How can a small helical protein grip a surface where oily side chains lie among charged ones? It has to cover the greasy patches without stranding a charge away from water or a partner. The surface here belongs to an HTH TFE/IIEalpha-type domain-containing protein from Dactylonectria, possibly just one domain of it, and the binder is an 89-residue minibinder.

Target: MEAARRLLRCVARSFHTAEQVVIVDLLTQRQILSLHKLSQHLDLSMRRIQAHCNELESAQMLELHQVDMVNTYCFVNYPAAIHAIRWRLSIIRDETETPKSTDPEHYCARCEIVWPVLDLVDQDSPDGLLCPKCGKLTALLQKEDVSASLFADLGFFELRLREVDQTMLPNSSFWAAYKTPPESERIQQETIRWQGH

Starting binder: GRSREAIANLLELIEASANDPDGRAAAQFAFRRMLLAQVRRSSGAEARRRLREMREIFEDYAESSDVDPPTREFFRALLQEIEDVLAAL

This is the structural model for those sequences.
């Protein structure tokens, strides 16, 4: 179980913003938290918490579950998150270990945009290829051949994944976790329901 | 621009991970991916300029007495990665 939590904390630090890292850290401790509780812990507006959780959900780092008109919970589905992490790392391994050097690209110095030549075919002029955004002449991008080994070492993540494979994963059912929340969470929920006088 | 935003996010991640070796390793991985993006999306001259700018910023942190030793060590490691990329360009 701790191996899976550690993996998620590391992935968040590698791919997500600092505020999203804090959200993931809290959820690895509790597996389930309401958006209201997250807003309190981070001292961030509900709008900003919702935006962060939407981004994390799109990466499958958490699931959002609206249980009624007012209450939405974040839940970590560890099996689903680990599958998504394996997929993300495989894409990165492809990008790092198989350099793509065949397609020419051009650079617009004014816009600071790299354009694939295929995006420039309708922008041809006697002097060269023009930027579709600003119309200025682009220059062929002369790429340096830099060893991929300088940029990525996935061995750290692969070790974490092997550790996860040797352990039992936490429960993957939101409704099971929602029905039996941590004692501190249940007491606070009951207090809020009583209008917190 | 975008390089300053990436540096600001990295600084926040360092503070969130200050005494967590796994967290530091993960942040270092994010930094390497940022460096790769700079090299692949820029001309060689522009990539060198951006890397030298980052080096200056990180040198200030790596030499600051106001920064705790684990954070200074982390910035020294990032500086070495920048130097390695510069040498390869």
């Amino acid at each position: 179980m701790e191996a899976a939590r550690r993996l998620l904390r590391c992935v968040a630090r590698s791919f997500h913003t600092a505020e999203q890292v804090v959200i993931v850290d809290l959820l690895t401790q509790r597996q389930i938290l309401s958006l209201h509780k997250l807003s309190q812990h981070l001292d961030l507006s509900m709008r900003r918490i919702q935006a962060h959780c939407n981004e994390l959900e799109s990466a499958q780092m958490l699931e959002l579950h609206q249980v009624d008109m007012v209450n939405t919970y974040c839940f970590v589905n560890y099996p689903a998150a680990i599958h998504a992490i394996r997929w993300r790392l495989s894409i990165i391994r492809d990008e790092t270990e198989t350099p793509k050097s065949t397609d020419p690209e051009h650079y617009c110095a004014r816009c600071e945009i790299v354009w694939p030549v295929l995006d420039l075919v309708d922008q041809d002029s006697p002097d060269g290829l023009l930027c579709p955004k600003c119309g200025k002449l682009t220059a062929l991008l002369q790429k340096e051949d830099v060893s991929a080994s300088l940029f990525a070492d996935l061995g750290f993540f692969e070790l974490r994944l092997r550790e996860v494979d040797q352990t039992m994963l936490p429960n993957s059912s939101f409704w099971a976790a929602y029905k039996t929340p941590p004692e501190s969470e249940r007491i606070q929920q009951e207090t809020i329901r009583w209008q917190g006088h | 621009g975008r390089s300053r935003e990436a540096i600001a996010n990295l600084l926040e991640l360092i503070e969130a991970s200050a005494n967590d070796p796994d967290g530091r390793a993960a942040a270092q991985f994010a930094f390497r991916r940022m460096l790769l993006a700079q090299v692949r999306r820029s001309s060689g001259a522009e990539a060198r300029r951006r890397l030298r700018e980052m080096r200056e910023i990180f040198e200030d942190y790596a030499e600051s007495s106001d920064v705790d030793p684990p954070t200074r060590e982390f910035f020294r490691a990032l500086l070495q990665e920048i130097e390695d990329v510069l040498a390869a360009l």

All structures and effects on binding are inferred by computation, and none is measured. Each mutant is made from and compared with the reference, the best design so far. Mutations always refer to the binder.

Problem: Characterise the predicted binding outcome of E to D at position 46.

Solution: Essentially unchanged. Both acids only graze target Y107 from the binder's third helix, so shortening the side chain seems to matter little. The reference stays.

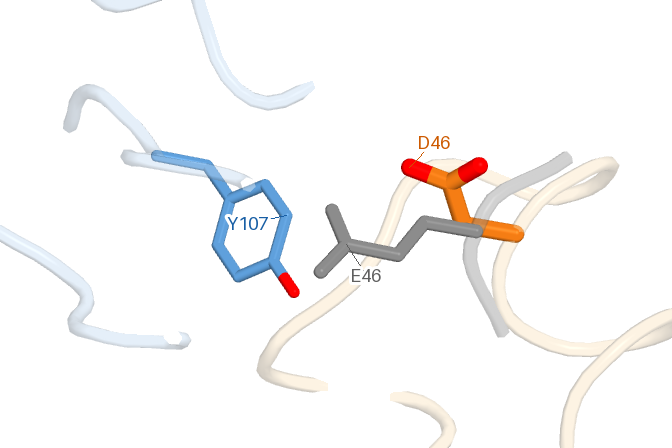
E to D at position 46 near target Y107, with the old side chain gray, the new one orange and target residues blue. Dashes in these pictures mark polar contacts in a single prediction; the text follows the consensus of the predictions, so the two can differ.

Problem: Might the mutant with D to S at position 22 and R to K at position 32 be expected to bind more poorly?

Solution: Yes, poorer binding is expected, and it is dropped. Binder D22, on the second helix, forms salt bridges with target R6 and R160. Serine still rests against target R6 and F156 but has no charge to offer. That is the likelier cause, since position 32 makes only glancing contact before and after, though the mutations are not separated.

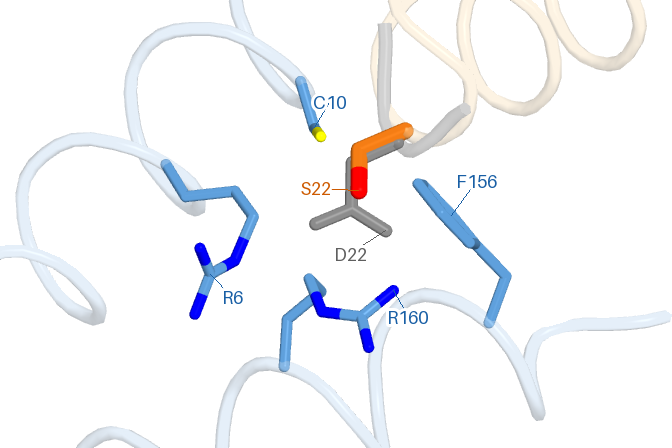
D to S at position 22, with target R6, C10, F156 and R160.

Problem: May I ask whether A to M at position 16 is bad news for predicted binding?

Solution: No, it is very good news, and this mutant becomes the reference. The alanine, on the first helix, has no lasting contact, whereas methionine reaches target A18 and V21. Its long, flexible side chain probably covers nonpolar surface that alanine leaves bare. Binder R40 also comes to lie against target K100.

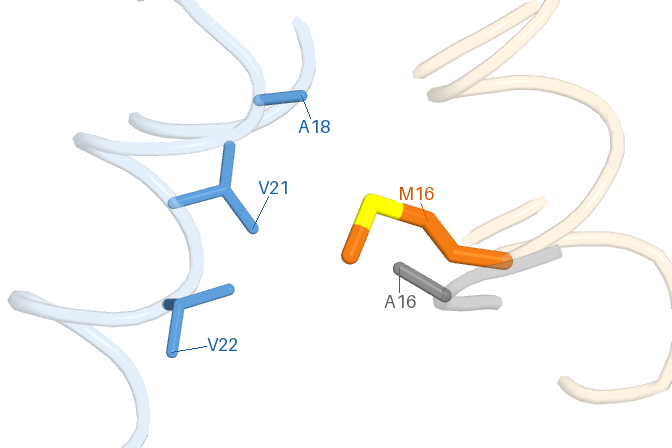
A to M at position 16, with target A18, V21 and V22.

Problem: Would you call R to K at position 40, with A to G at position 88, a predicted gain or loss?

Solution: Seemingly a wash, so the reference stands. Position 40 gives up its like-charged neighbour, target K100, and position 88 leaves target V146. Binder R32, L35 and L36 also lose target F151, which suggests that these contacts are dispensable.

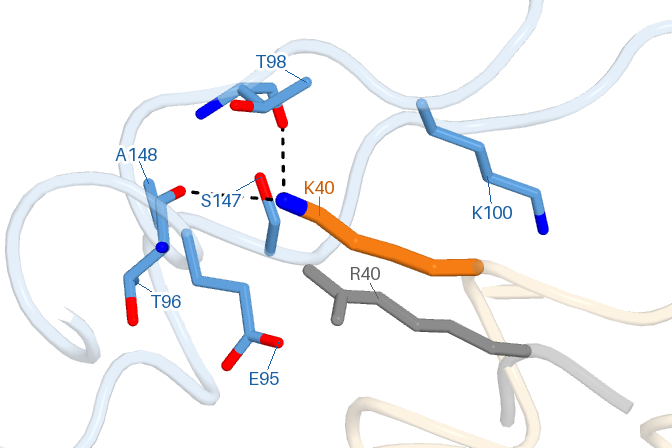
R to K at position 40, with target residues including E95 and K100.

Problem: Characterise the expected effect of L to F at position 13 with L to V at position 89.

Solution: Greatly impaired binding is predicted, and neither is kept. Binder L13 nestles against target R13, A18 and V21, while the terminal L89 touches target E144. The mutant cannot be placed reliably. An aromatic ring may crowd the leucine's niche, but valine could share the blame.

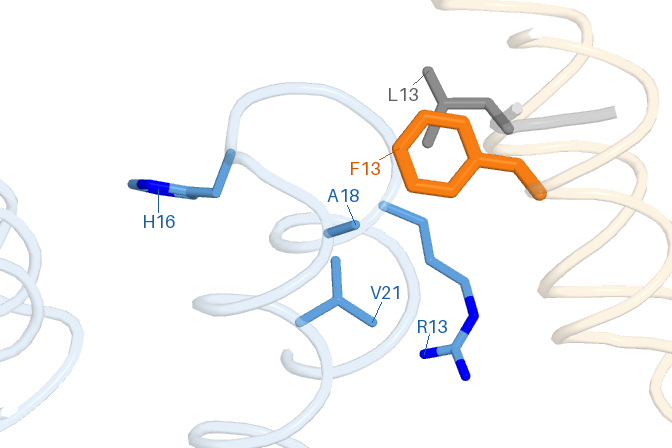
L to F at position 13, with target R13, H16, A18 and V21.

Problem: Might E to D at position 12 with L to F at position 36 be expected to weaken binding?

Solution: Yes, much poorer binding is expected, and the pair is discarded. The shorter acid loses target A18, while phenylalanine adds target L150 to the leucine's contact with F151. Despite new contacts elsewhere, binder N9 leaves target T17 and binder R33 leaves target F15. Either mutation could be disturbing the fit.

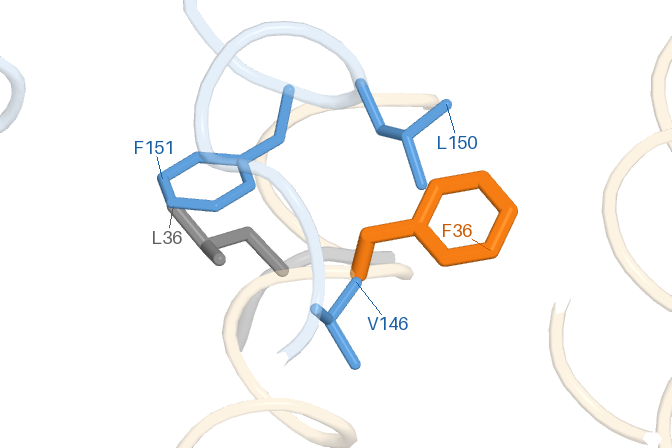
L to F at position 36, with target V146, L150 and F151.

Problem: Is S to R at position 17 bad news for modelled binding?

Solution: Yes, very bad news, so serine stays. It only brushes target R13, whereas arginine brings a second positive charge close to it. Repulsion is a plausible cause, and binder M16 also loses its hold on target V21.

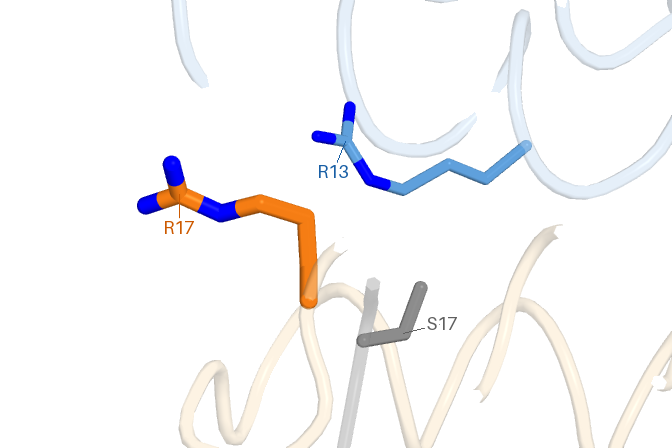
S to R at position 17, beside target R13.

Problem: Would you kindly say whether L to Q at position 13 is a predicted gain or loss?

Solution: Seemingly a loss, and leucine is retained. Glutamine makes a hydrogen bond to the backbone of target H16 but surrenders the packing on target R13, A18 and V21. One polar bond apparently cannot replace a well-fitted hydrocarbon.

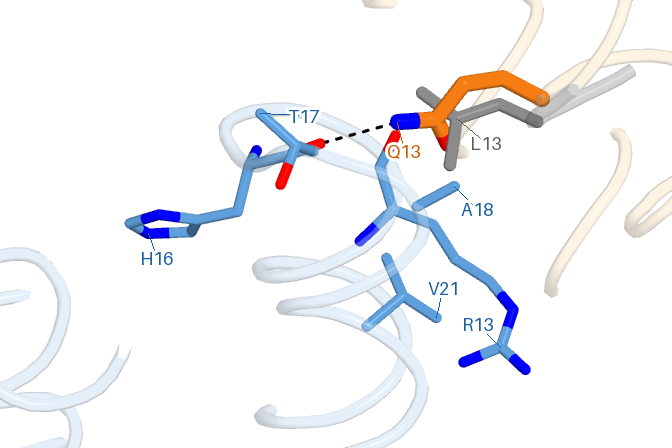
L to Q at position 13, with target R13, H16, T17, A18 and V21.

Problem: Characterise the computed outcome of R to M at position 33.

Solution: Impaired binding, so arginine remains. It lies against target F15, while methionine touches target F151 instead and displaces or loosens the contacts of binder L35 and V85 with that ring. Arginine's long stem and flat, charged tip may suit F15 better than a purely nonpolar chain does.

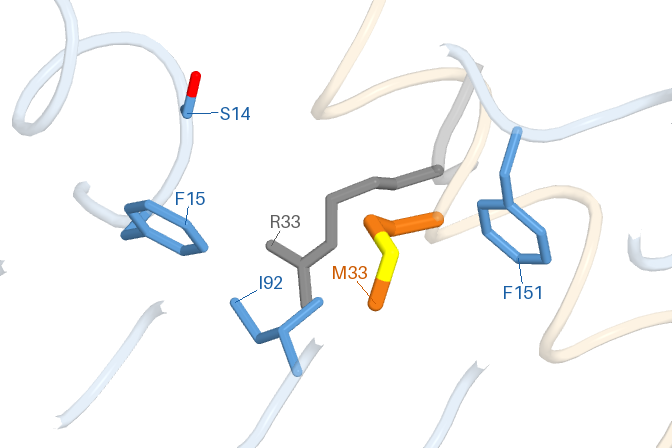
R to M at position 33, with target S14, F15, I92 and F151.

Problem: Might F to H at position 29 with L to N at position 36 be expected to bind more poorly?

Solution: Yes, far more poorly in the prediction, and both are dropped. Binder F29 sits among target S14, F15, A152, L154 and F157, and binder L36 meets target F151. No dependable bound arrangement emerges for the mutant. Polar replacements probably spoil this greasy patch, though their separate effects are unknown.

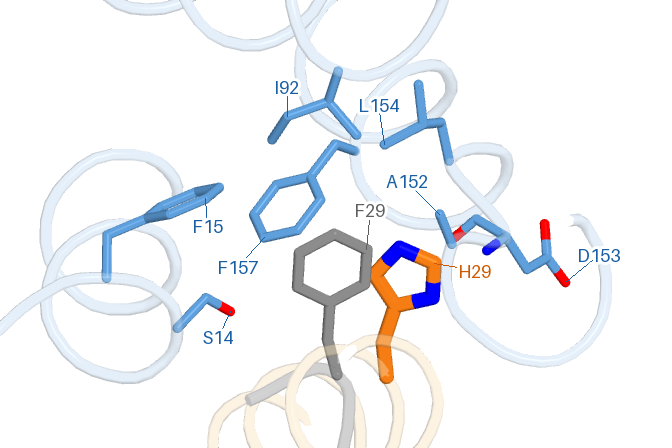
F to H at position 29, laid onto the earlier design's pose, with target residues including F15, L154 and F157.

Problem: If you don't mind my asking, is A to Y at position 26 bad news for predicted binding?

Solution: Yes, very much so, and alanine stays. Its methyl group touches target C10, and its backbone hydrogen bonds to target S14. With tyrosine, the binder's placement becomes uncertain. The helices presumably come too close here to admit a ring.

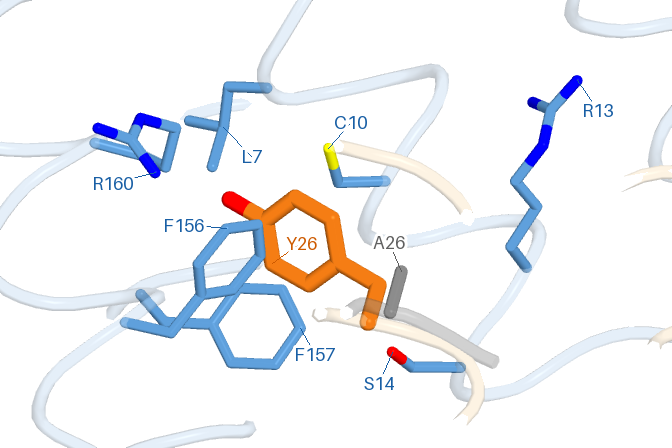
A to Y at position 26, laid onto the earlier design's pose, with target residues including C10, S14 and F156.

Problem: In your view, is A to I at position 30 a predicted gain or loss?

Solution: Seemingly a heavy loss, and it is not adopted. Alanine rests on target S14, while the isoleucine mutant has no trustworthy docked position. A nonpolar side chain that branches right beside the backbone may fit badly against that serine.

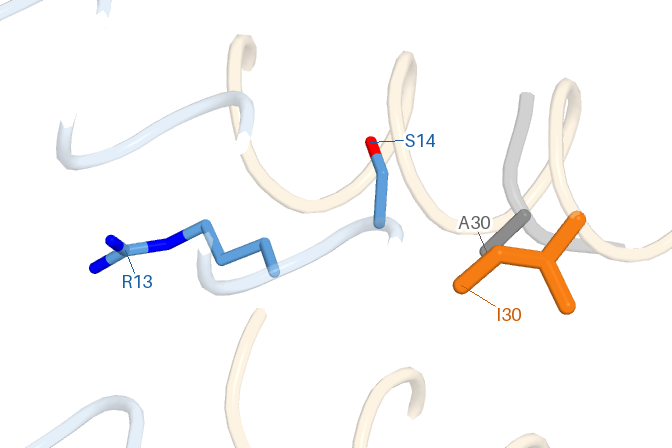
A to I at position 30, with target R13 and S14.

Problem: Characterise the expected effect of G to E at position 23 with A to R at position 87.

Solution: Improved binding is predicted, and both mutations enter the reference. Glycine scarcely meets target R13, but glutamate lies along it and forms a salt bridge. Binder S17 now hydrogen bonds to the same arginine. Position 87 has no lasting target contact either way, so glutamate is the likelier contributor, although it is not tested alone.

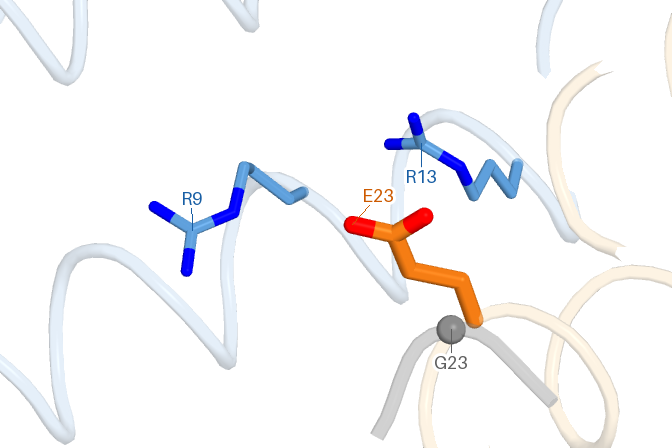
G to E at position 23, with target R9 and R13.

Problem: Might A to N at position 30 with G to R at position 44 be expected to weaken binding?

Solution: No; binding should be similar, and the reference holds. Asparagine keeps the contact with target S14 and adds a hydrogen bond to the backbone of target R13, while position 44 stays clear of the target. Isoleucine's trouble at position 30 therefore looks like more than size alone.

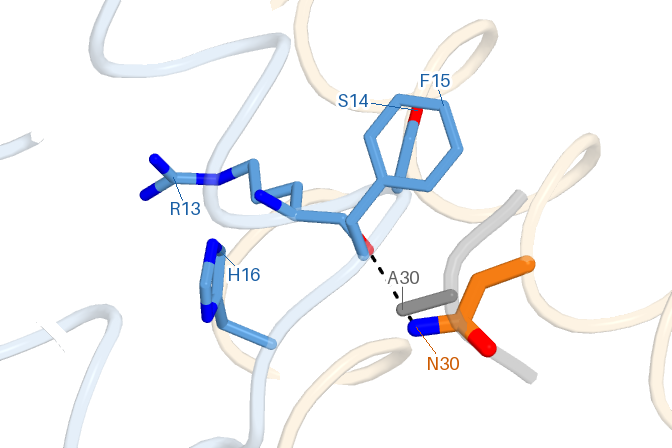
A to N at position 30, with target R13, S14, F15 and H16.

Problem: May I ask whether L to F at position 36 with R to K at position 40 is bad news for predicted binding?

Solution: Yes, very bad news, and neither is kept. Phenylalanine trades target V146 for T96, A148 and F151, and lysine hydrogen bonds to the backbone of target T98. Meanwhile, binder N9 loses target T17 and binder F29 loses target F15. Suspicion falls on phenylalanine, since both mutants carrying it fare badly and the lysine is tolerated in an earlier pairing.

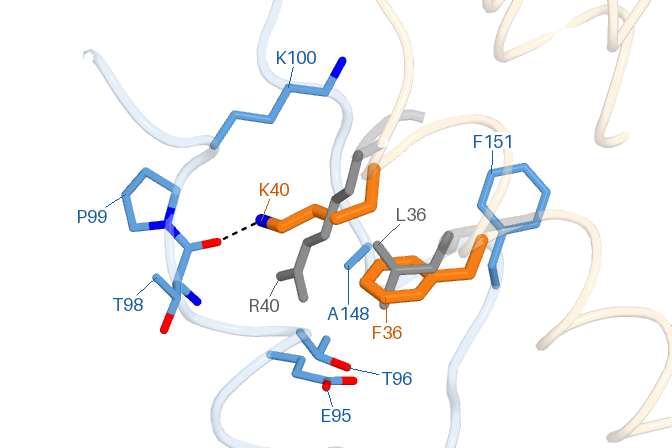
L to F at position 36 and R to K at position 40, the old binder laid onto the new pose, with target residues including T96, T98, K100 and F151.

Problem: Would you kindly judge N to D at position 9, with A to G at position 88, as a predicted gain or loss?

Solution: Seemingly a large loss, so the reference stays. Binder N9 touches target T17 and hydrogen bonds to the backbone of target A18. Aspartate does neither, and the binder shifts. Position 88 is out of contact here, and glycine was tolerated there earlier, which points to the swap of a neutral amide for a charge.

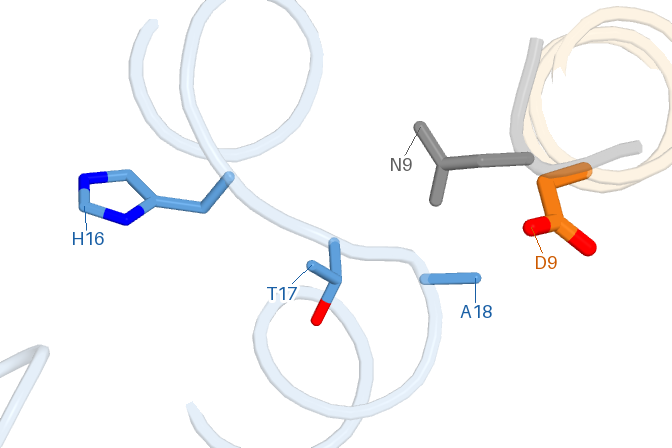
N to D at position 9, with target H16, T17 and A18.

Problem: Characterise the predicted outcome of A to V at position 26 with R to K at position 40.

Solution: Greatly impaired binding, and the pair is dropped. In the reference, binder A26 meets target C10 and S14, and binder R40 meets target K100, but the mutant cannot be reliably positioned. Given the tyrosine result, even valine may be too large for position 26, though lysine's part is not isolated.

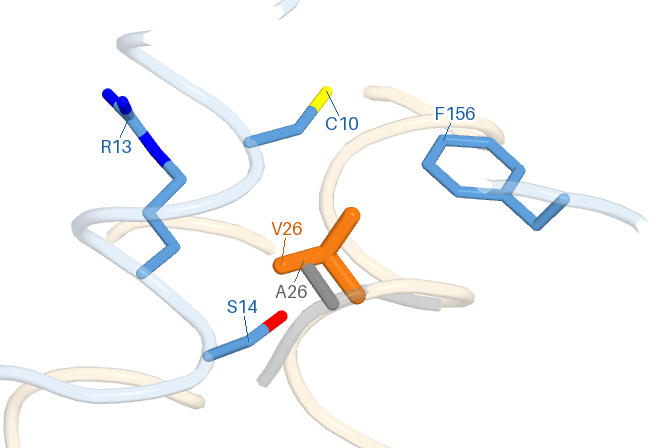
A to V at position 26, with target C10, R13, S14 and F156.

The best design overall carries A to M at position 16, G to E at position 23 and A to R at position 87. It is predicted to bind far better than the start, with a confidently modelled interface.

Final binder: GRSREAIANLLELIEMSANDPDERAAAQFAFRRMLLAQVRRSSGAEARRRLREMREIFEDYAESSDVDPPTREFFRALLQEIEDVLRAL

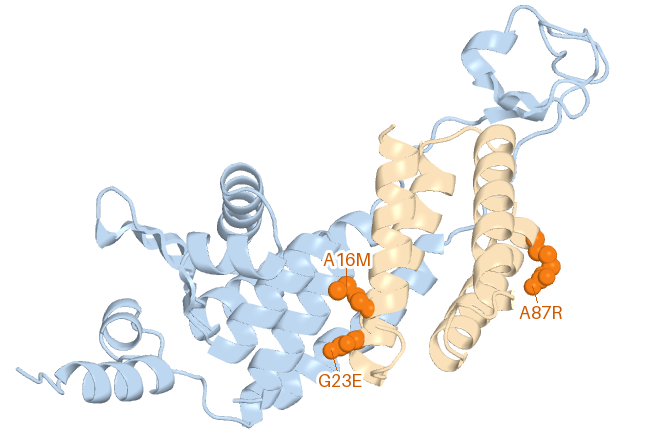
The final complex, with the target pale blue, the binder pale orange and the side chains that differ from the start as orange spheres.

What does this target want? The predictions favor an interface carried by the binder's first two helices. On the first, they favor flexible nonpolar side chains, L13 and M16, against target A18 and V21, with a neutral amide at position 9. On the second, they favor F29 among target F15, L154 and F157, R33 against target F15, and acids at positions 22 and 23 to pair with target R6, R160 and R13. Position 26 is best left as alanine, while position 30 accepts alanine or asparagine.

The predictions disfavor a positive charge at position 17, a polar side chain at 13, bulk at 26 and isoleucine at 30. On evidence from paired mutations only, they also discourage phenylalanine at 13 or 36 and aspartate at 9.